Designing an antibody Fv against a DUF3253 protein

A tryptophan sits on a helix of the target, a DUF3253 domain-containing protein from Aquiflexum gelatinilyticum, amid hydrophobic and charged side chains. The structures and effects on binding described here are a model's predictions, plausible guesses that have not been measured.

Target sequence: MANFPDSENPNILTLAIMEMCRVRKGEEFRPEDVVKWLFPESWEYFVEDVHAAMDDLQKKGKIEVLENGEPVCSEGFANADLRIRSKS

Starting Fv: VH: DVQLKQSGPGLVQPSQSLSITCTVSGFSVTYNSDHWVRQSPGKGLEWLGVIDYLGDTAYNAAFISRLTISKDNSKSQVFFKMNSLQANDTGIYYCGRSIFGKAIAYWGQGTSVTVSS VL: DIQMTQTTSSLSASLGDRVTISCRASQDIDKNLNWYQQKPDGTVKLLIYYTDNLQSGVPSRFSGSGSGTDYSLTISNLEQEDIATYFCQQSYSSPRTFGGGTKLEIK

Here is the predicted structure of the unmutated complex.
Amino acid sequence: MANFPDSENPNILTLAIMEMCRVRKGEEFRPEDVVKWLFPESWEYFVEDVHAAMDDLQKKGKIEVLENGEPVCSEGFANADLRIRSKS
Amino acid sequence: DVQLKQSGPGLVQPSQSLSITCTVSGFSVTYNSDHWVRQSPGKGLEWLGVIDYLGDTAYNAAFISRLTISKDNSKSQVFFKMNSLQANDTGIYYCGRSIFGKAIAYWGQGTSVTVSS
Amino acid sequence: DIQMTQTTSSLSASLGDRVTISCRASQDIDKNLNWYQQKPDGTVKLLIYYTDNLQSGVPSRFSGSGSGTDYSLTISNLEQEDIATYFCQQSYSSPRTFGGGTKLEIK
Repeated sequence: MANFPDSENPNILTLAIMEMCRVRKGEEFRPEDVVKWLFPESWEYFVEDVHAAMDDLQKKGKIEVLENGEPVCSEGFANADLRIRSKS
Repeated sequence: DVQLKQSGPGLVQPSQSLSITCTVSGFSVTYNSDHWVRQSPGKGLEWLGVIDYLGDTAYNAAFISRLTISKDNSKSQVFFKMNSLQANDTGIYYCGRSIFGKAIAYWGQGTSVTVSS
Repeated sequence: DIQMTQTTSSLSASLGDRVTISCRASQDIDKNLNWYQQKPDGTVKLLIYYTDNLQSGVPSRFSGSGSGTDYSLTISNLEQEDIATYFCQQSYSSPRTFGGGTKLEIK
């Protein structure tokens, strides 16, 4: 159906990253763009959490993470200009 | 499907407070945000504020001194209170719900508010 | 605050026509642009979110496009029920702000 199921302990930011992959239709985006989209009034408080969700999705092979246009491996903390792209 | 039903007054005297209750029914996910929007002849549609799924609020700065948004999740109700109404507060007041950064996907029927002299 | 401008306040068209309603933001809103329909009885519903994503239950004759500061809503094959006022709204930053609306009439 149109609504997300209320399941045991879903990570909202994991779900939100995947939803942004869909609405961006393959365009790259920063992890911060996800939390700005969900919570434009308070997004700064979620930045660390969205990076953690990104790392988890990359480890599971659900997304690609890019640095300066090049795929990178998940290495924990990232600080440069990271981008997310859906896997084709 | 999600429905929002509003209760509230029709006629309010100047300097009185406006209280509106928005009751939400139907299937709902955990990650909802509830918004209040008004429409007036002079200013069109104005976003007034939001309460998110964590209970945190944010307000349009023009209204922050006199507006309180709260909710009771056990009753699926969202509450709007605005103090010190004046004639230019006349308009239609809506509640609305957004999910996952989507726009306000579900709207209440509106509450027409007239502030008489 | 981000100002949203719909320069056309009123628009008249015939059944079956294709119309385009424009919306401009005072700054780049990174596709965080939504479209709402308000019927004459005051009911409001979401049509398009995030520039070009059609809300569930909305006919496919509605579509959206744009980027940066310039956005549009297109309605093809106009029907009688499309008599309404159409509002754009940005959700890029707080406060979320609306355009002034474009009233559509069928002649």

Numbering runs sequentially along each chain. Binder residues carry VH or VL, and residues without a prefix belong to the target. Each step mutates the baseline, the best design so far.

What does VH Y53D do in CDR-H2? It performs about like the baseline in silico and is not kept. The tyrosine rests on I12 and F39, while aspartate finds no lasting partner. VH Y31 picks up F39, which may compensate.

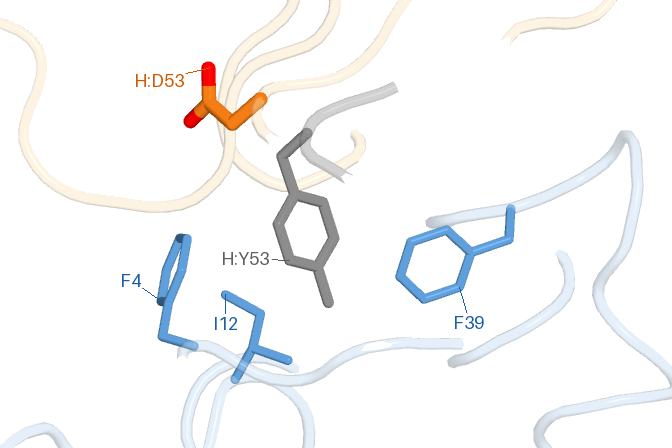
VH Y53D near F4, I12 and F39, with the old side chain gray, the new one orange and target residues blue. These views use one predicted model apiece and draw its polar contacts as dashes; the text counts only contacts that most of the models share.

How do VH G101E and VL D52S fare together? The pair underperforms in silico. Beforehand, the glycine backbone hydrogen-bonds to W37 and the aspartate forms a salt bridge with K25. The mutant cannot be placed reliably, so neither mutation can be singled out.

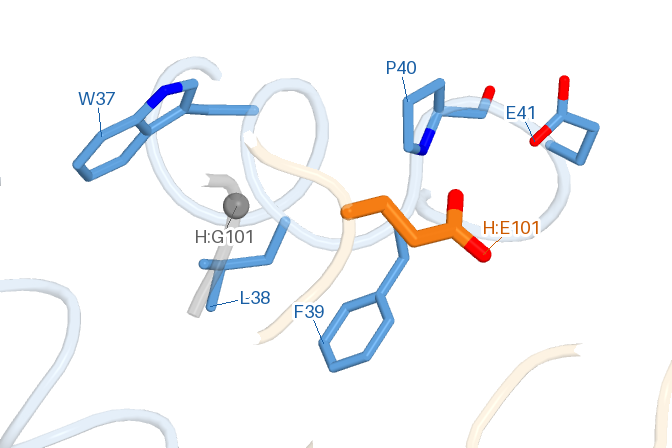
VH G101E with target residues W37 through E41.

What follows from VL Y50D in CDR-L2? It underperforms in silico. The tyrosine lies against V23, R24 and W37 and hydrogen-bonds to R24. With aspartate the binding mode is uncertain, which suggests that a negative charge near R24 cannot replace the ring.

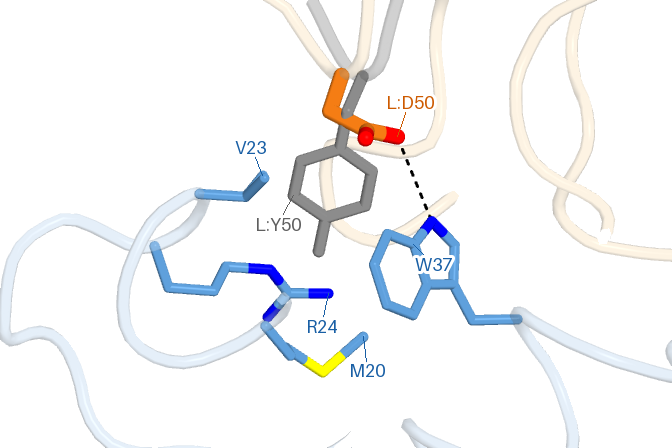
VL Y50D beside V23, R24 and W37.

What about VH Y106H with VL D30N and VL R96I? In silico, this step underperforms. Salt bridges from VL D30 to R24 and VL R96 to E41 disappear, and the Fv shifts. VH position 106 has no stable contact either way. Lost charge pairing may contribute, but the effects are not separated.

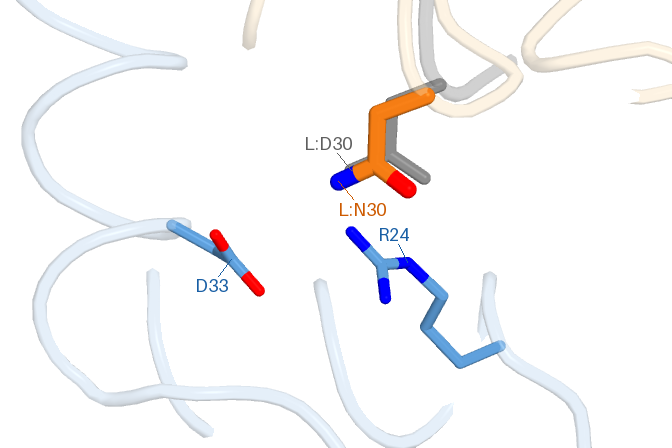
VL D30N near R24 and D33.

Does VL S93A matter in CDR-L3? The computed outcome is essentially unchanged, and the baseline stays. Serine and alanine both just graze P40, so the hydroxyl seems to add little.

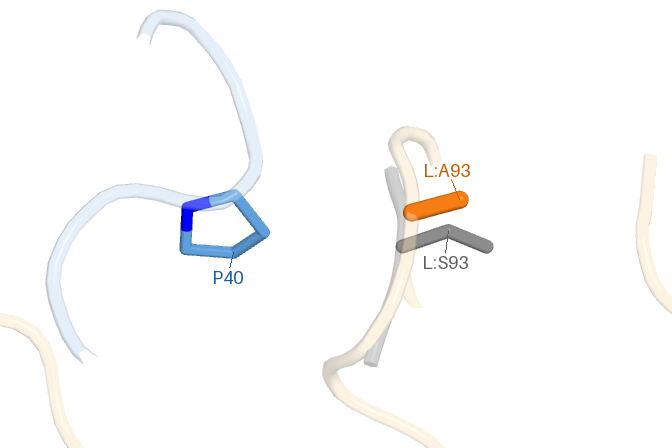
VL S93A next to P40.

How does VH Y31G affect CDR-H1? The design roughly ties the baseline in silico and is not adopted. Tyrosine hydrogen-bonds to the P10 backbone and covers I12, which glycine only brushes. The salt bridge from VL K31 to E27 also goes, while VL R96 gains P40. The tyrosine's contacts appear dispensable here.

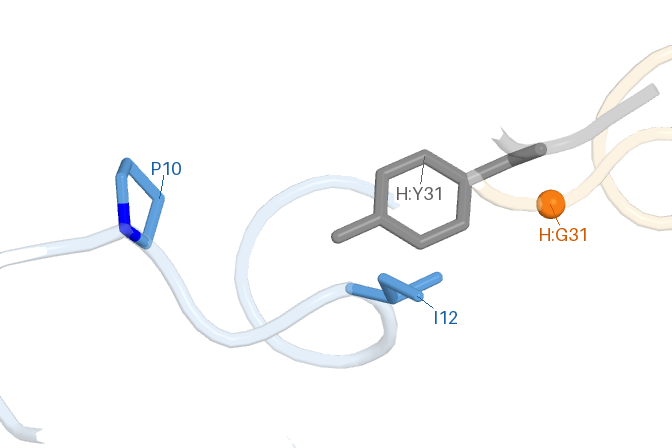
VH Y31G near P10 and I12.

What happens with VH K102P in CDR-H3? It outperforms the starting design in silico and becomes the baseline. Lysine holds a positive charge close to R22, whereas proline sits against W37. VH F100 also reaches A16 and E19, though VL K31 loses its bridge to E27. Relief of repulsion, nonpolar packing and a stiffer loop could all help.

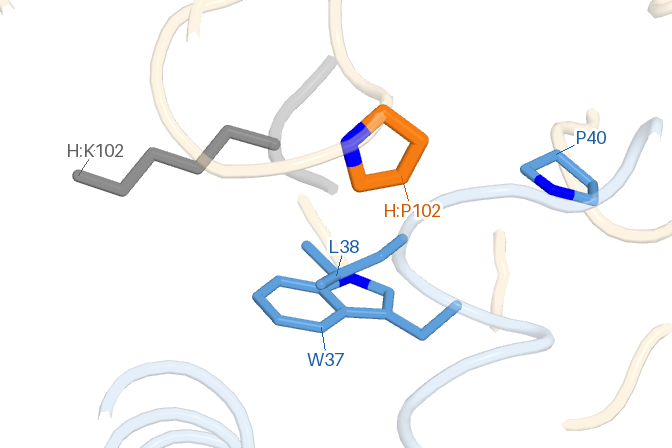
VH K102P near W37, L38 and P40, with the old binder overlaid on the new pose.

How do VH A58L and VH G101S compare with that baseline? Together they underperform in silico. Leucine meets E41 as alanine does, and serine presses on W37, which glycine now only skims. The Fv shifts, gaining hydrogen bonds to S42 and W37, but VH W47 leaves E41, VH Y53 leaves I12 and VH F100 leaves A16. This step alone cannot divide the cost.

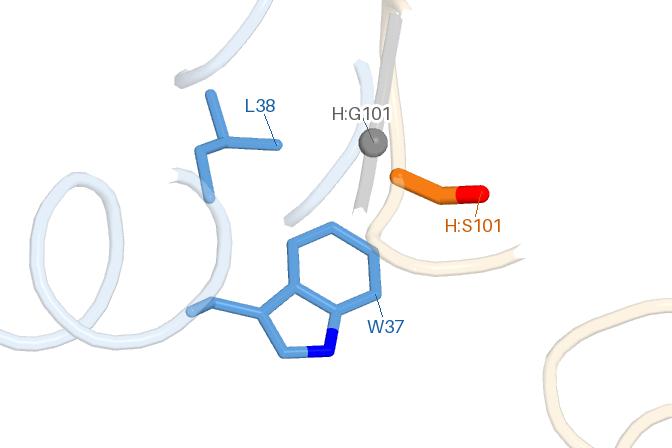
VH G101S beside W37 and L38.

What does VH S33L do in CDR-H1? It underperforms in silico. Leucine reaches F39 where serine has no regular partner, but VH F100 loses I12 and A16, and VL D30 loses its bridge to R24. The added bulk may unsettle the wider interface.

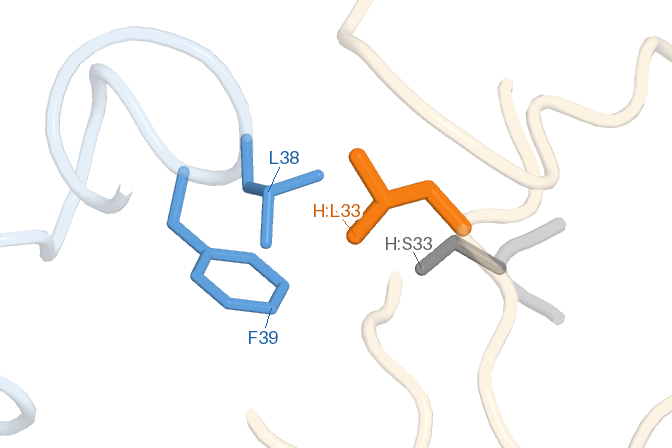
VH S33L near L38 and F39.

What comes of combining VH V29F, VL N53M and VL Y92L? The trio underperforms in silico. Phenylalanine adds a contact with L15, and leucine gives up a faint one with P40. Methionine keeps V23 and meets R22 but lacks asparagine's hydrogen bond to K25. The VL D30 bridge to R24 also breaks, so the new packing may not repay the polar losses.

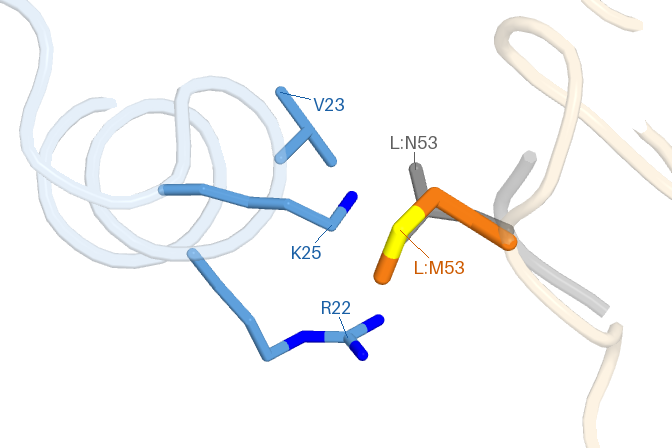
VL N53M beside R22, V23 and K25.

And VH A58L alone? In silico it underperforms the baseline. This CDR-H2 position still touches E41, but VH W47 loses E41, VH L54 loses F46 and VH F100 loses I12. Leucine is probably too large for the spot.

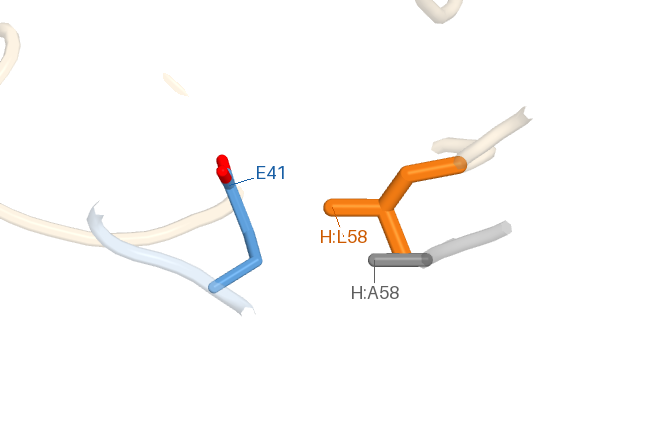
VH A58L next to E41.

How do VH S33L, VH A58L and VH G101S behave as a set? They underperform in silico. The leucines touch F39 and E41 respectively and serine meets W37, while VH Y53 trades I12 and F39 for F46. Each leucine is unfavorable alone, so this says little about serine.

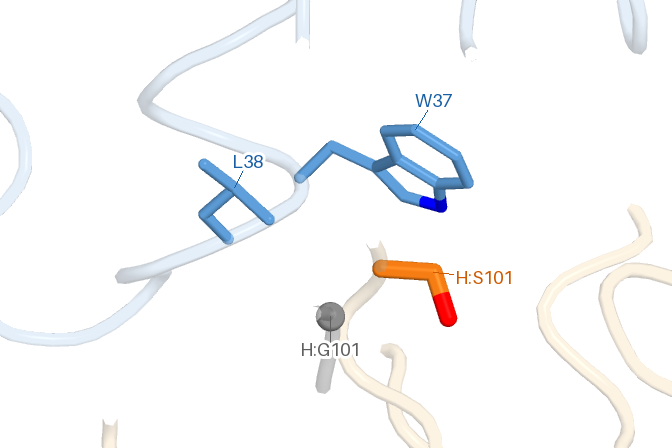
VH G101S with W37 and L38.

What about VH V29L, VH Y53F and VH G101P? This combination underperforms in silico. VH position 29 stays out of contact, phenylalanine loses tyrosine's hold on I12 and F39, and proline settles against W37. Since VH Y53D loses the same contacts without evident cost, the contacts leave this result unexplained.

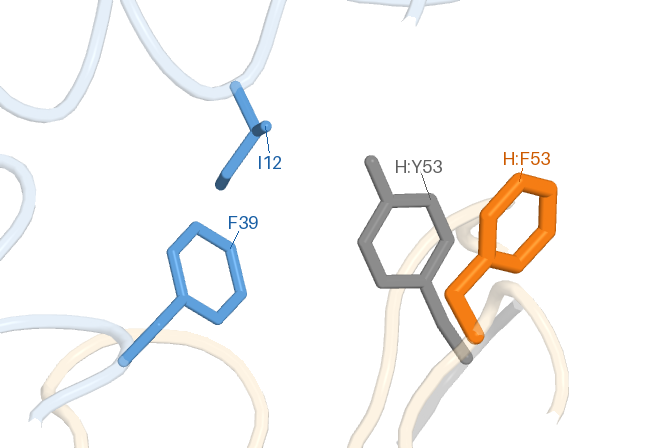
VH Y53F near I12 and F39.

What if VH S33L and VH A58L are the only mutations? The design underperforms by a wide margin in silico. The leucines again meet F39 and E41, while VH Y53 loses I12 and F39 and VH W47 loses E41. Their individual penalties appear to accumulate.

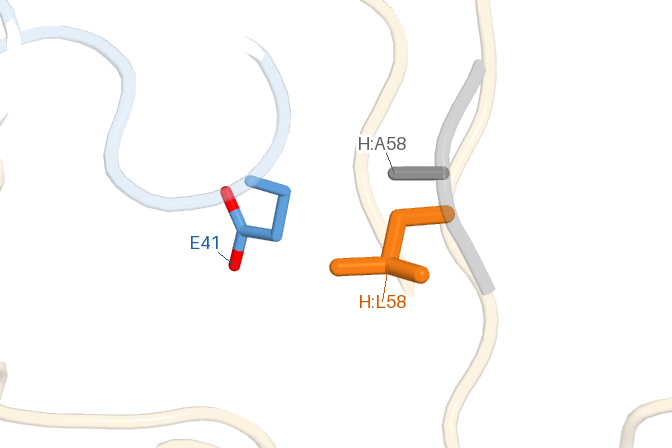
VH A58L shown with E41.

How does VH F100D fare in CDR-H3? It underperforms in silico. Phenylalanine spans I12, L15, A16 and E19 along a helix face, whereas aspartate only grazes E19, W37 and L38. A small acid likely suits neither that mostly nonpolar surface nor the charge of E19.

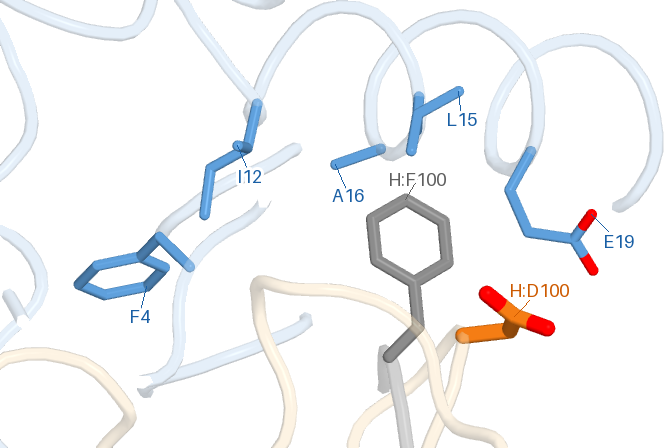
VH F100D near I12, L15, A16 and E19.

What do VH N32D, VH G101S and VL R96Y do together? They outperform the baseline in silico, and all three are carried forward. VH position 32 has no stable contact before or after, and serine fits more closely against W37 than glycine. Tyrosine gives up arginine's salt bridge to E41 and only brushes P40. The Fv shifts: VH F100 exchanges I12 for W37, VH L54 meets F39 and VH D56 hydrogen-bonds to S42. This new seating may explain the gain, which cannot be assigned to one mutation.

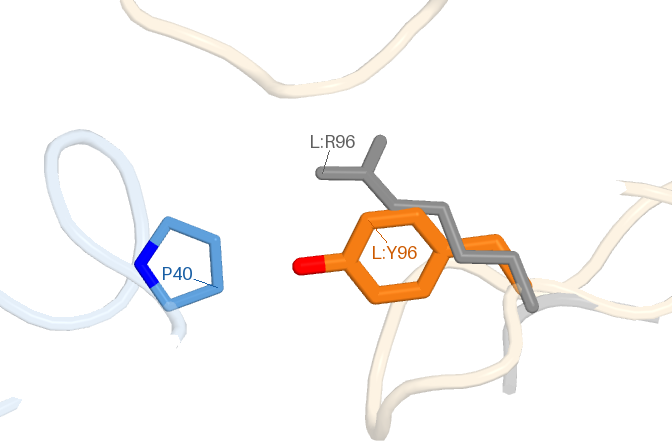
VL R96Y near P40, with the old binder overlaid on the new pose.

What results from VH A105S with VL N32D? The pair outperforms the baseline in silico and is kept. In CDR-L1, aspartate hydrogen-bonds to W37 where asparagine has no steady partner, while VH position 105 remains out of contact. VL Y49 gains V23 and VH F100 loses L38. A carboxylate accepting the indole NH is a plausible cause, although the mutations are not tested separately.

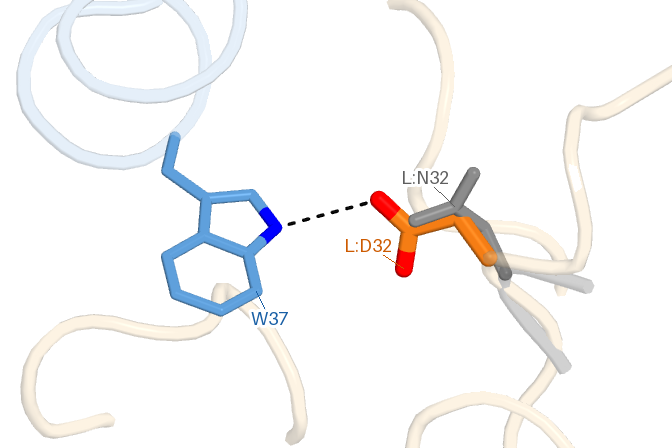
VL N32D beside W37.

This last baseline is the best design overall and far outperforms the start in silico, with a confidently predicted interface. It carries VH N32D, VH G101S, VH K102P, VH A105S, VL N32D and VL R96Y.

Final Fv: VH: DVQLKQSGPGLVQPSQSLSITCTVSGFSVTYDSDHWVRQSPGKGLEWLGVIDYLGDTAYNAAFISRLTISKDNSKSQVFFKMNSLQANDTGIYYCGRSIFSPAISYWGQGTSVTVSS VL: DIQMTQTTSSLSASLGDRVTISCRASQDIDKDLNWYQQKPDGTVKLLIYYTDNLQSGVPSRFSGSGSGTDYSLTISNLEQEDIATYFCQQSYSSPYTFGGGTKLEIK

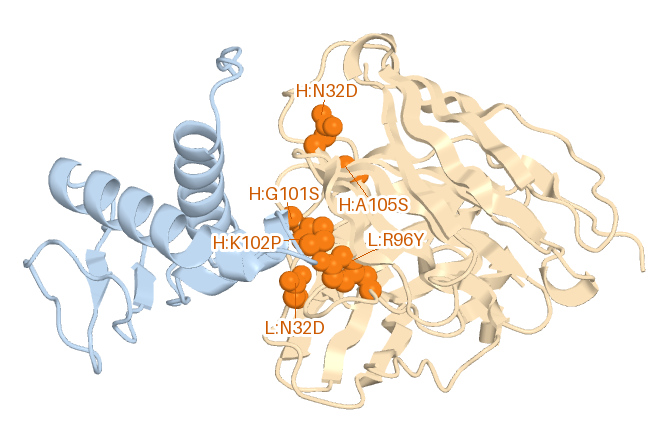
The final complex, with the target pale blue, the binder pale orange and side chains that differ from the start as orange spheres.

The predictions favor a binder that surrounds W37. That means compact, uncharged side chains at VH positions 101 and 102, probably a hydrogen-bond acceptor at VL position 32, and an aromatic ring at VH position 100 that also covers L15, A16 and E19. Of the retained mutations, only VH K102P is shown to help on its own.

Along the basic stretch from R22 to K25, the favored designs offer aromatic and polar partners: VL Y49 for R22, VL Y50 for V23 and R24, VL N53 for the V23 backbone, and the acids VL D30 and VL D52 for R24 and K25. The tyrosines at VH positions 31 and 53 seem individually replaceable in the starting design, and the best design does without a salt bridge to E41. The predictions argue against a positive charge near R22, aspartate in place of VH F100 or VL Y50, and leucine at VH positions 33 and 58, where small side chains fare better.